Side-chain substitutions in a minibinder against a Gemmataceae SMI1/KNR4 family protein

The target is an SMI1/KNR4 family protein from Gemmataceae, possibly a single domain of it. The site considered here is formed by strands and their neighbouring loops, and the binder is a helical miniprotein of 65 residues.

Target sequence: MGAEIWDVNRFGPLTEDRLVAFESELGASFPDEYRAFLLQHNGGVPNRGTFNIPGEDGGERPFHCFFALHDAPWNDSTPEGSQGFPLQAALADFRADGGPAEVLPVGKDWSGSYVCVGLAGNDRGQVLYYDHGTEQLVRLADSLAAFVAGLREP

Starting binder: MSEEERLREVFVRAFLDAIRLYLRRYRNDPEKRRAIKDKMRKYIRKYRGFLTEEEIRRLRELVAQ

Structure prediction before any mutation:
Amino acid sequence: MGAEIWDVNRFGPLTEDRLVAFESELGASFPDEYRAFLLQHNGGVPNRGTFNIPGEDGGERPFHCFFALHDAPWNDSTPEGSQGFPLQAALADFRADGGPAEVLPVGKDWSGSYVCVGLAGNDRGQVLYYDHGTEQLVRLADSLAAFVAGLREP
Amino acid sequence: MSEEERLREVFVRAFLDAIRLYLRRYRNDPEKRRAIKDKMRKYIRKYRGFLTEEEIRRLRELVAQ
């Protein structure tokens, strides 16, 4: 019923040790659901990608892909690189775009804005959208599973 | 089908779907419609070395609508 996630583990399966190392660098632990998602899929592309910004007239957005945690060489000018964009590089870009510290970017839409998970407070484990153009953060779903289940065909 | 071919298929499908969604989204907003078409053309140019001629043609035809 929900979207399938294709092209998982493109740069190899993620080890627990590598994930813990990234959490240490980040200074925050991942919500349990996202940790499990990364260990299982490590990136990936949903086979349906349409989601809505709640409360916005014409708020449909086309989700592109989830970021992968890996240290392999990559090139975002190819389909492989674009769909395997490294989480650490995405985080650096996100912070440079004014992205707030209390959320972690976990994927992107085709406009270059971010789908995020909350790292702290009342938003922990929730899914949010960061529009890099307006610098606004909007809640999308109560959980990553709910976000993925809600993805539709265009 | 090779893994590379499958990846290309998934990417091209997602790209086509994104174009369709944005053109439908902005059908009554000429400024945003023009801007998204320009962005999609830039993406086609960025990825042309890895797309087939047929894939490029399909993408360009869709953007032109």
């Amino acid at each position: 019923m929900g979207a399938e996630i294709w092209d998982v583990n493109r740069f190899g399966p993620l080890t627990e040790d590598r994930l813990v190392a990234f959490e240490s660098e980040l200074g925050a632990s991942f919500p349990d659901e996202y940790r499990a998602f990364l260990l299982q899929h490590n990136g990936g592309v949903p086979n349906r990608g349409t989601f809505n910004i709640p409360g916005e007239d014409g708020g449909e957005r086309p989700f592109h892909c989830f970021f992968a945690l890996h240290d392999a060489p990559w090139n975002d000018s190819t389909p492989e690189g674009s769909q395997g964009f490294p989480l650490q590089a995405a985080l650096a870009d996100f912070r440079a775009d004014g992205g707030p510290a209390e959320v972690l970017p976990v994927g992107k839409d085709w406009s270059g804005s971010y789908v995020c998970v909350g790292l702290a407070g009342n938003d922990r484990g929730q899914v949010l959208y960061y529009d890099h153009g307006t610098e606004q953060l909007v809640r999308l779903a109560d959980s990553l599973a709910a976000f993925v289940a809600g993805l539709r065909e265009p | 089908m090779s893994e590379e071919e499958r990846l290309r298929e998934v990417f091209v499908r997602a790209f086509l779907d994104a174009i369709r969604l944005y053109l439908r989204r902005y059908r009554n907003d000429p400024e945003k419609r023009r801007a998204i078409k320009d962005k999609m053309r830039k993406y086609i140019r960025k990825y042309r070395g890895f797309l087939t001629e047929e894939e490029i043609r399909r993408l360009r035809e869709l953007v032109a609508q």

None of these binders has been made or assayed, so every structure and binding effect is a prediction. Each design is derived from, and compared with, the best so far, called the working design. Initially this is the starting binder, which cannot be placed reliably on the target.

Phe15Val, in the binder's first helix, is predicted to leave binding much as before. Neither version has a dependable position on the target, so no contacts can be compared, and Phe15 stays.

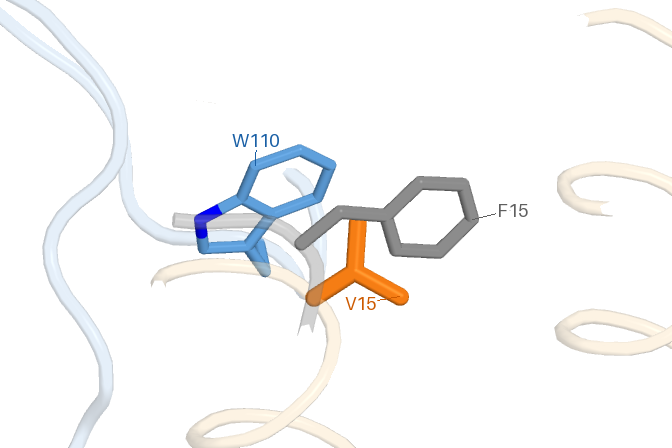
Phe15Val near target Trp110, with the old side chain in gray, the new one in orange and target residues in blue. Each close-up shows one of several predicted models, with close polar atoms joined by dashes; the discussion ignores those that don't recur across predictions.

Should Leu7Lys + Ala18Val be adopted, the target is expected to be held more weakly. The pair adds a charge and a branched side chain to the first helix, but the placement remains uncertain and neither can be blamed individually. Both are discarded.

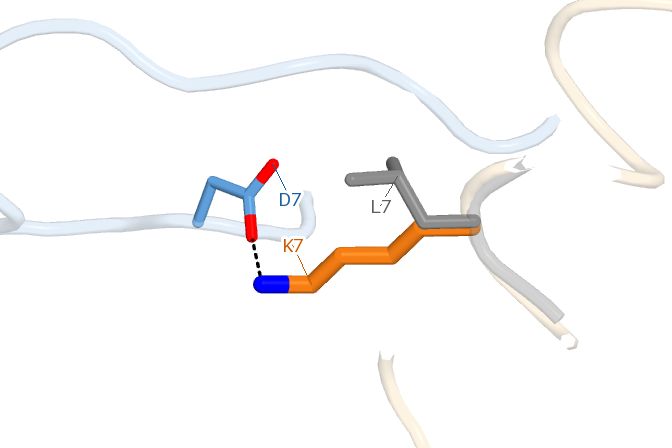
Leu7Lys near target Asp7, with the two binders superposed.

Phe15Trp is a probable impairment on the target. The larger ring brings no settled binding mode, leaving no contacts to explain the decline, and it is rejected.

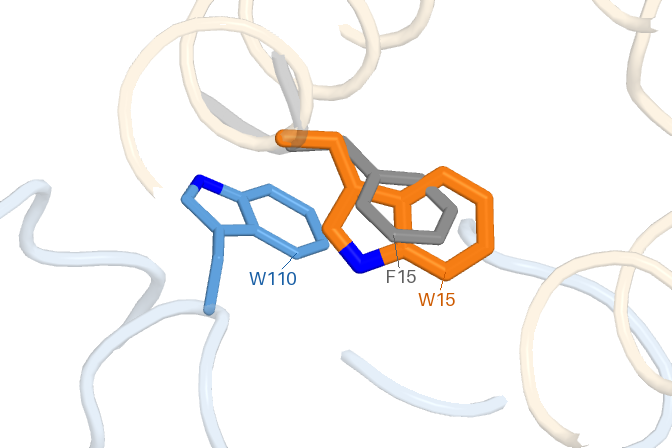
Phe15Trp near target Trp110, with the two binders superposed.

Consider Ala18Met, which tends to worsen predicted binding. A long, flexible side chain replaces a methyl group, but with the complex still ill defined, crowding is only a guess. Ala18 is retained.

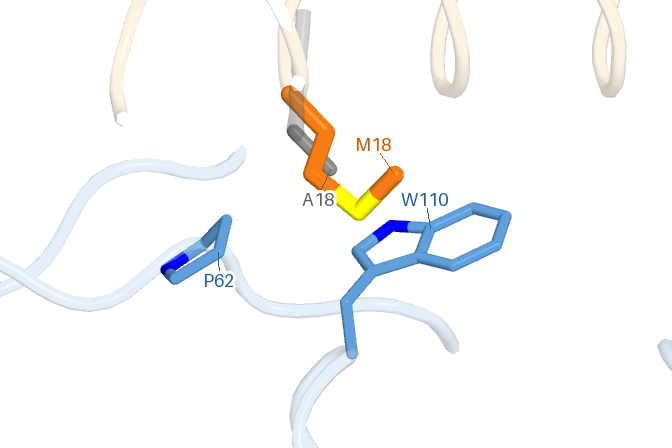
Ala18Met near target Pro62 and Trp110.

For binding to the target, Leu21Ile is computed to be beneficial. The binder now takes up a credible position, with Ile21 of the first helix resting against target Glu60, Pro62 and Pro154. Isoleucine is the same size as leucine but branches nearer the backbone, so the gain probably comes from shape. This becomes the working design.

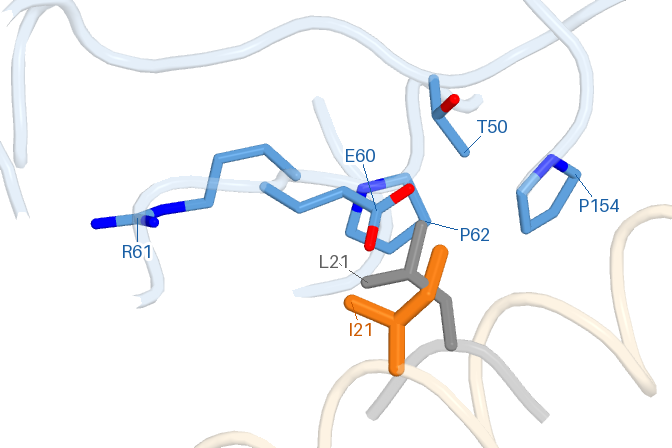
Leu21Ile with target Thr50, Glu60, Arg61, Pro62 and Pro154.

Tyr22Val is a predicted loss for binding. Binder Tyr22 lies against target Pro62, Trp110 and Ser111 and hydrogen bonds to Ser111, including its backbone. Valine has neither the reach nor the hydroxyl, which may be why the placement becomes uncertain again. Tyr22 stays.

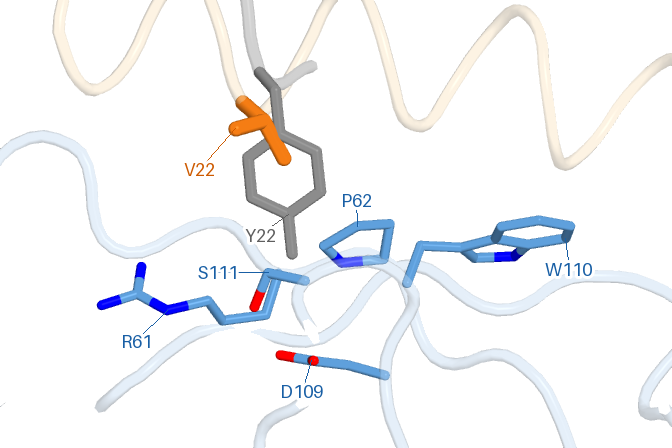
Tyr22Val with target Arg61, Pro62, Asp109, Trp110 and Ser111.

Put simply, Lys46Tyr makes the modelled binder stick much more tightly. Lys46, in the second helix, touches target Asp76 and Ser77 and forms a salt bridge and a backbone hydrogen bond with Asp76. Tyrosine instead lies along target Pro79, Glu80, Gly81 and Phe85 and hydrogen bonds to Asn9. A broad ring seems to suit this loop better than a flexible, charged chain. The whole binder also shifts: its Arg8 reaches target Trp6, its Val10 moves from Trp6 to Asn47, and its Ala14 and Ile21 leave Trp110 and Pro154 respectively. Tyr46 joins Ile21 in the working design.

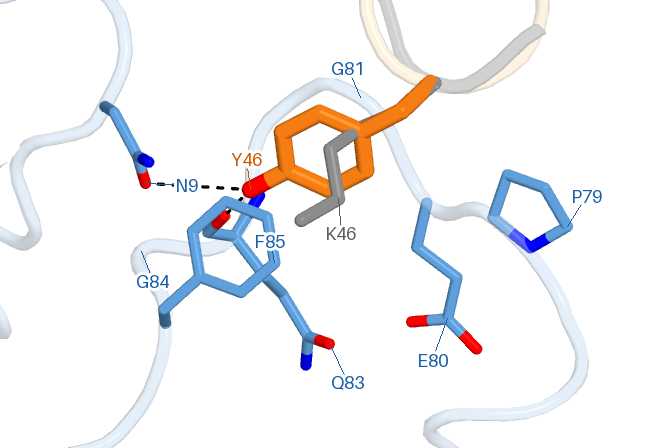
Lys46Tyr with target Asn9, Pro79, Glu80, Gly81 and Phe85, with the two binders superposed.

With Val10Ile, the target is expected to be held far more weakly. Binder Val10 sits against target Asn47 and Pro154, whereas isoleucine touches Trp6 and Asn47. The binder shifts and its Leu7 and Arg8 lose Trp6, although its Arg13 gains a salt bridge to target Glu153. The extra carbon may disturb the seating of the first helix, and Val10 is kept.

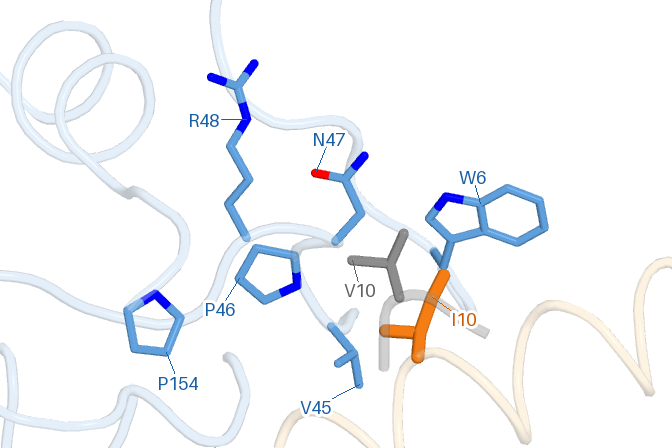
Val10Ile with target Trp6, Asn47, Arg48 and Pro154.

Ile21Gln + Arg24Glu is a probable impairment, and a large one. Binder Ile21 covers target Glu60 and Pro62, while Arg24 forms a salt bridge with Glu60; the variant has no reliable placement. A polar amide in place of a hydrocarbon and an acid facing an acid could each be responsible. Neither is carried forward.

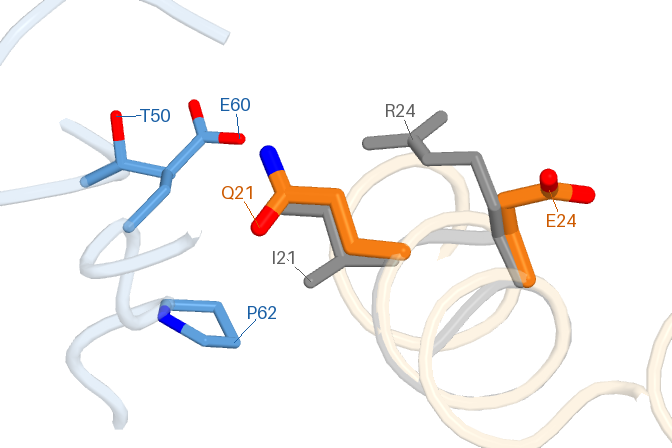
Ile21Gln + Arg24Glu with target Thr50, Glu60 and Pro62, with the two binders superposed.

Tyr47Phe sharply worsens predicted binding. Tyr47, in the second helix, nestles against target Val8, His64 and Trp110 and hydrogen bonds to His64. Phenylalanine lacks only the hydroxyl, yet the complex is no longer well defined, suggesting that this bond helps to locate the helix. Tyr47 remains.

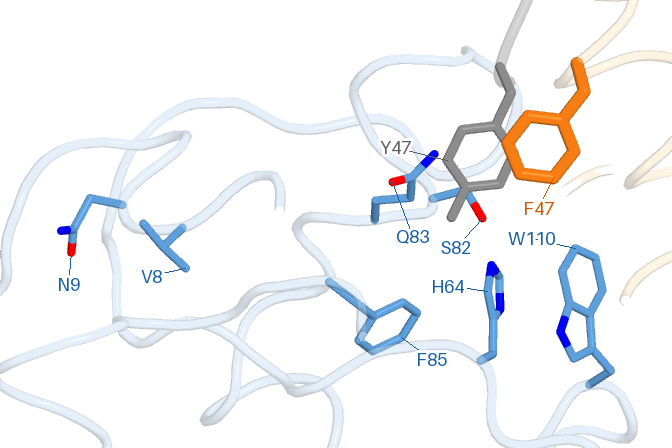
Tyr47Phe with target Val8, His64, Phe85 and Trp110.

Arg6Glu is computed to be very harmful to binding. Neither side chain at this early position in the first helix touches the target consistently, but binder Val10 and Arg13 lose target Pro154, and Tyr46 loses its bond to Asn9. Local contacts offer no explanation, though added negative charge may be unwelcome near an acidic target. Arg6 is kept.

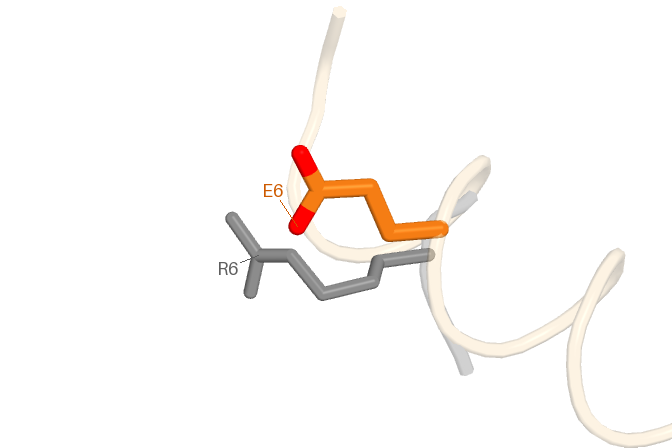
Arg6Glu, with no target residue close enough to be drawn.

Tyr47Arg is a large predicted loss for binding. The ring that meets target Val8, His64 and Trp110 gives way to a flexible cation, and the binder cannot be positioned reliably. Arginine can donate hydrogen bonds, so together with the phenylalanine result this suggests a need for both ring and hydroxyl. It is rejected.

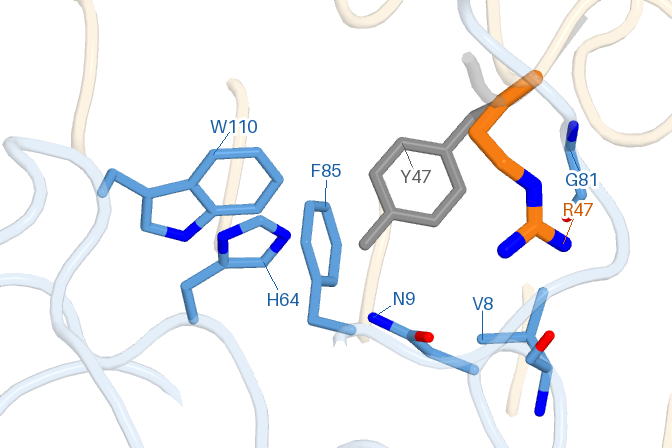
Tyr47Arg with target Val8, His64, Phe85 and Trp110, with the two binders superposed.

In the prediction, Ala14Ser makes the binder stick much less tightly. Binder Ala14 rests on target Pro154, whereas serine only grazes Trp110. Binder Val10 and Arg13 also lose Pro154, and Arg8 loses Trp6. Serine is more polar and less favorable to a helix, and either property could matter. The working design is unchanged.

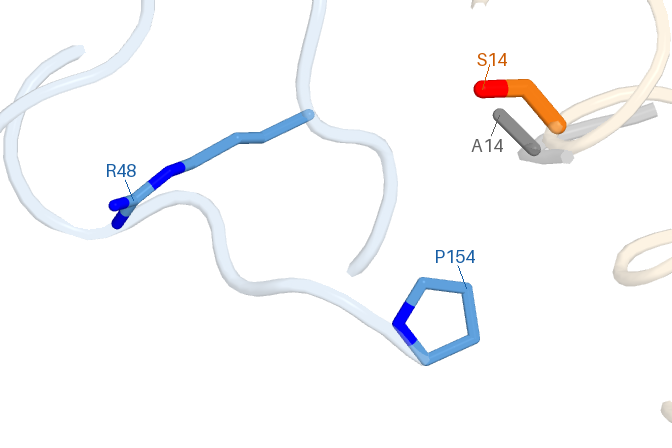
Ala14Ser with target Arg48 and Pro154.

Should Ile21Val be adopted, the target is expected to be held far more weakly. The shorter side chain leaves target Glu60 and merely brushes Pro62, and the same contacts with Pro154 and Trp6 disappear as with Ser14. Since leucine also fares worse, the position appears to need isoleucine's length as well as its branching. Ile21 stays.

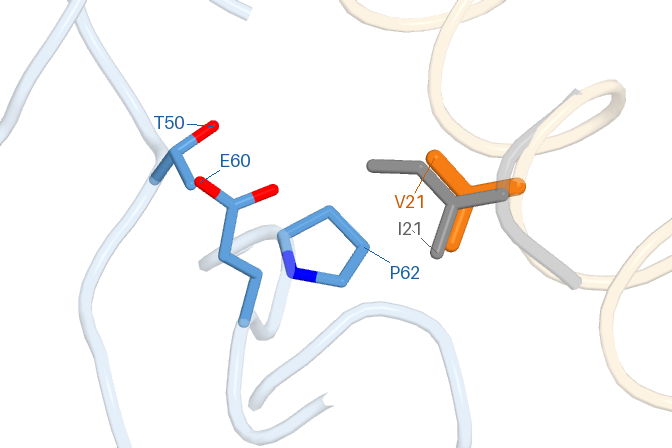
Ile21Val with target Thr50, Glu60 and Pro62.

Leu7Phe + Ala14Leu is a probable improvement on the target. Binder residue 7 trades target Glu4 and Asn47 for Val8 and Val45 while keeping Trp6, a nonpolar setting well suited to a phenyl ring. Residue 14 moves from target Pro154 to Asn47 and Arg48. These gains apparently outweigh the loss of Trp6 by binder Arg8 and Phe11, and of Pro154 by Val10. The credit cannot be divided, and both substitutions enter the working design.

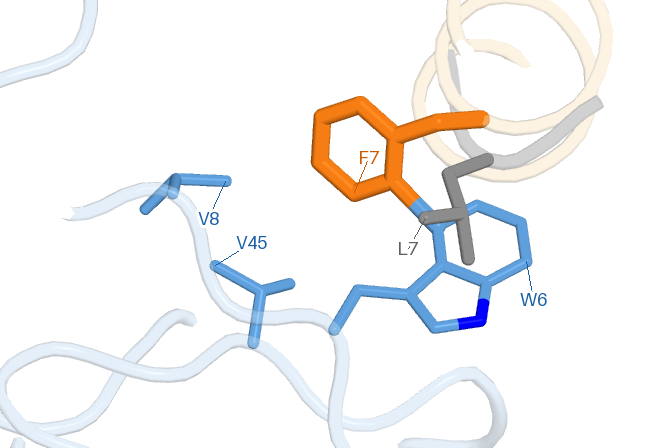
Leu7Phe with target Trp6, Val8 and Val45, with the two binders superposed.

Consider Phe7Tyr + Asp17Trp, which tends to weaken modelled binding. Binder Tyr7 keeps target Trp6 but loses Val8 and Val45, while Trp17 touches Pro154 as aspartate does. Binder Leu14 and Tyr46 pick up contacts, but Tyr22 loses its bond to the backbone of target Ser111. A hydroxyl may sit poorly beside the valines, although the tryptophan could equally be at fault. The pair is dropped.

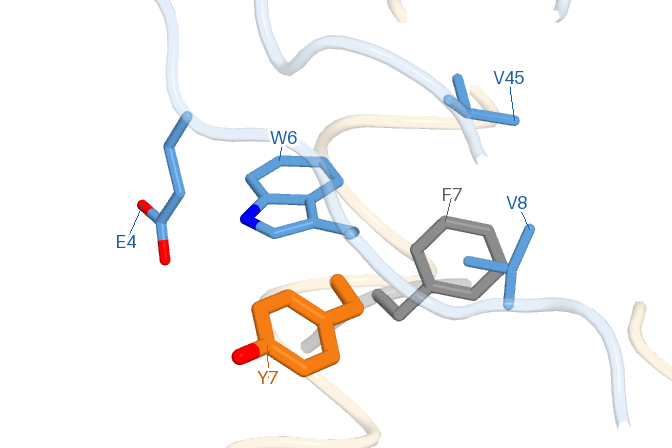
Phe7Tyr with target Glu4, Trp6, Val8 and Val45.

For predicted binding, Phe15Met is essentially inconsequential. Both side chains lie against target Trp110, and binder Phe11 gains a contact with Val45 to no clear effect. Methionine seems to supply enough nonpolar surface, but without an advantage it does not displace Phe15.

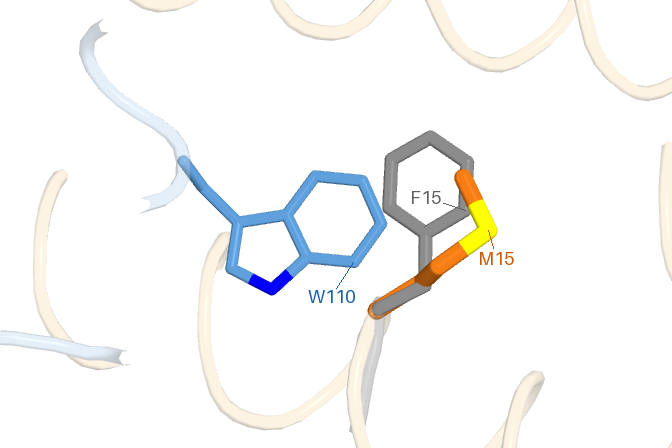
Phe15Met with target Trp110.

Arg48Glu is roughly binding-neutral in the prediction. Neither side chain at this second-helix position makes lasting contact with the target. The same charge reversal is costly at binder residue 6, so net charge alone is unlikely to account for that result. The binder keeps Arg48.

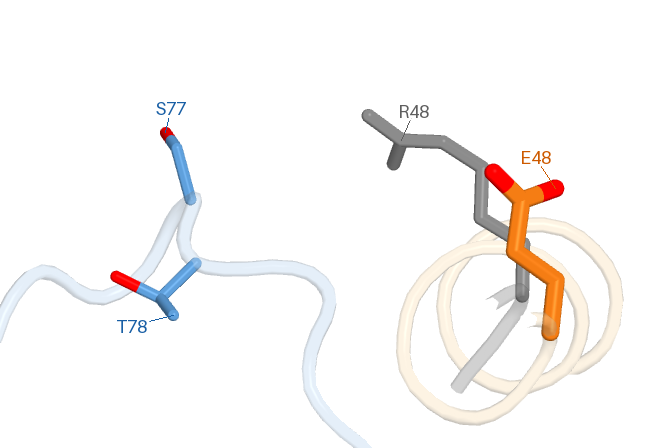
Arg48Glu near target Ser77 and Thr78.

Put simply, Phe7Met + Met40Arg is predicted to make the binder stick much less tightly. Binder Met7 retains target Trp6 but not Val8 or Val45, and Arg40, in the second helix, gives up methionine's contact with Trp110. The binder shifts, making new contacts with target Thr50, Thr78 and Pro79, while its Ile36 and Lys39 leave Ser111 and its Tyr43 leaves His64. Both substitutions remove nonpolar packing, so either could drive the decline, and neither is kept.

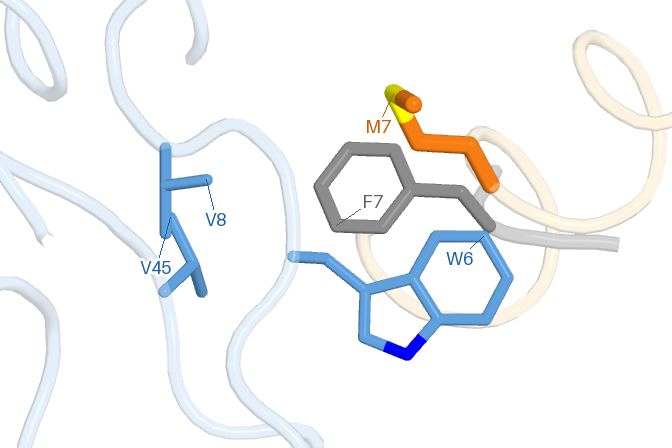
Phe7Met with target Trp6, Val8 and Val45.

The best design overall therefore carries Leu7Phe + Ala14Leu + Ile21 in place of leucine + Lys46Tyr. It is predicted to bind far better than the starting binder, through a confidently modelled interface.

Final binder: MSEEERFREVFVRLFLDAIRIYLRRYRNDPEKRRAIKDKMRKYIRYYRGFLTEEEIRRLRELVAQ

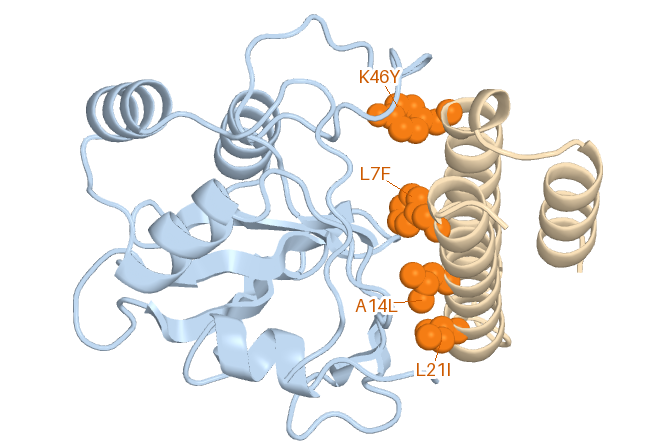
The whole final complex, with the target in pale blue, the binder in pale orange and the side chains that differ from the start as orange spheres.

The predictions favor a binder that surrounds target Trp110 with nonpolar and aromatic side chains, here Phe11, Phe15, Ala18, Tyr22, Met40, Tyr43 and Tyr47. The clearest preferences are for isoleucine at binder position 21, against target Glu60 and Pro62, and for tyrosine at positions 22, 46 and 47. In the final complex Tyr22 hydrogen bonds to target Asp109 and the Ser111 backbone, Tyr46 lies against Asp76, Ser77, Pro79 and Phe85, and Tyr47 hydrogen bonds to His64. Along the first helix, valine is favored at position 10, and Phe7 and Leu14 are supported as a pair, covering the target's Trp6, Val8 and Val45 and its Asn47 and Arg48. Binder Arg24, Arg25 and Lys42 complement target Glu60, Glu56 and Asp76, although none of these salt bridges is examined in isolation.

The predictions argue against shortening binder residues 21 or 22, removing the ring or hydroxyl at 47, enlarging Val10, and placing serine at 14 or glutamate at 6. More tentatively, they discourage charge at 40 and side chains at 7 that lose the target's valines. There is some freedom at position 15, which accepts methionine, and at position 48, which tolerates a reversal of charge.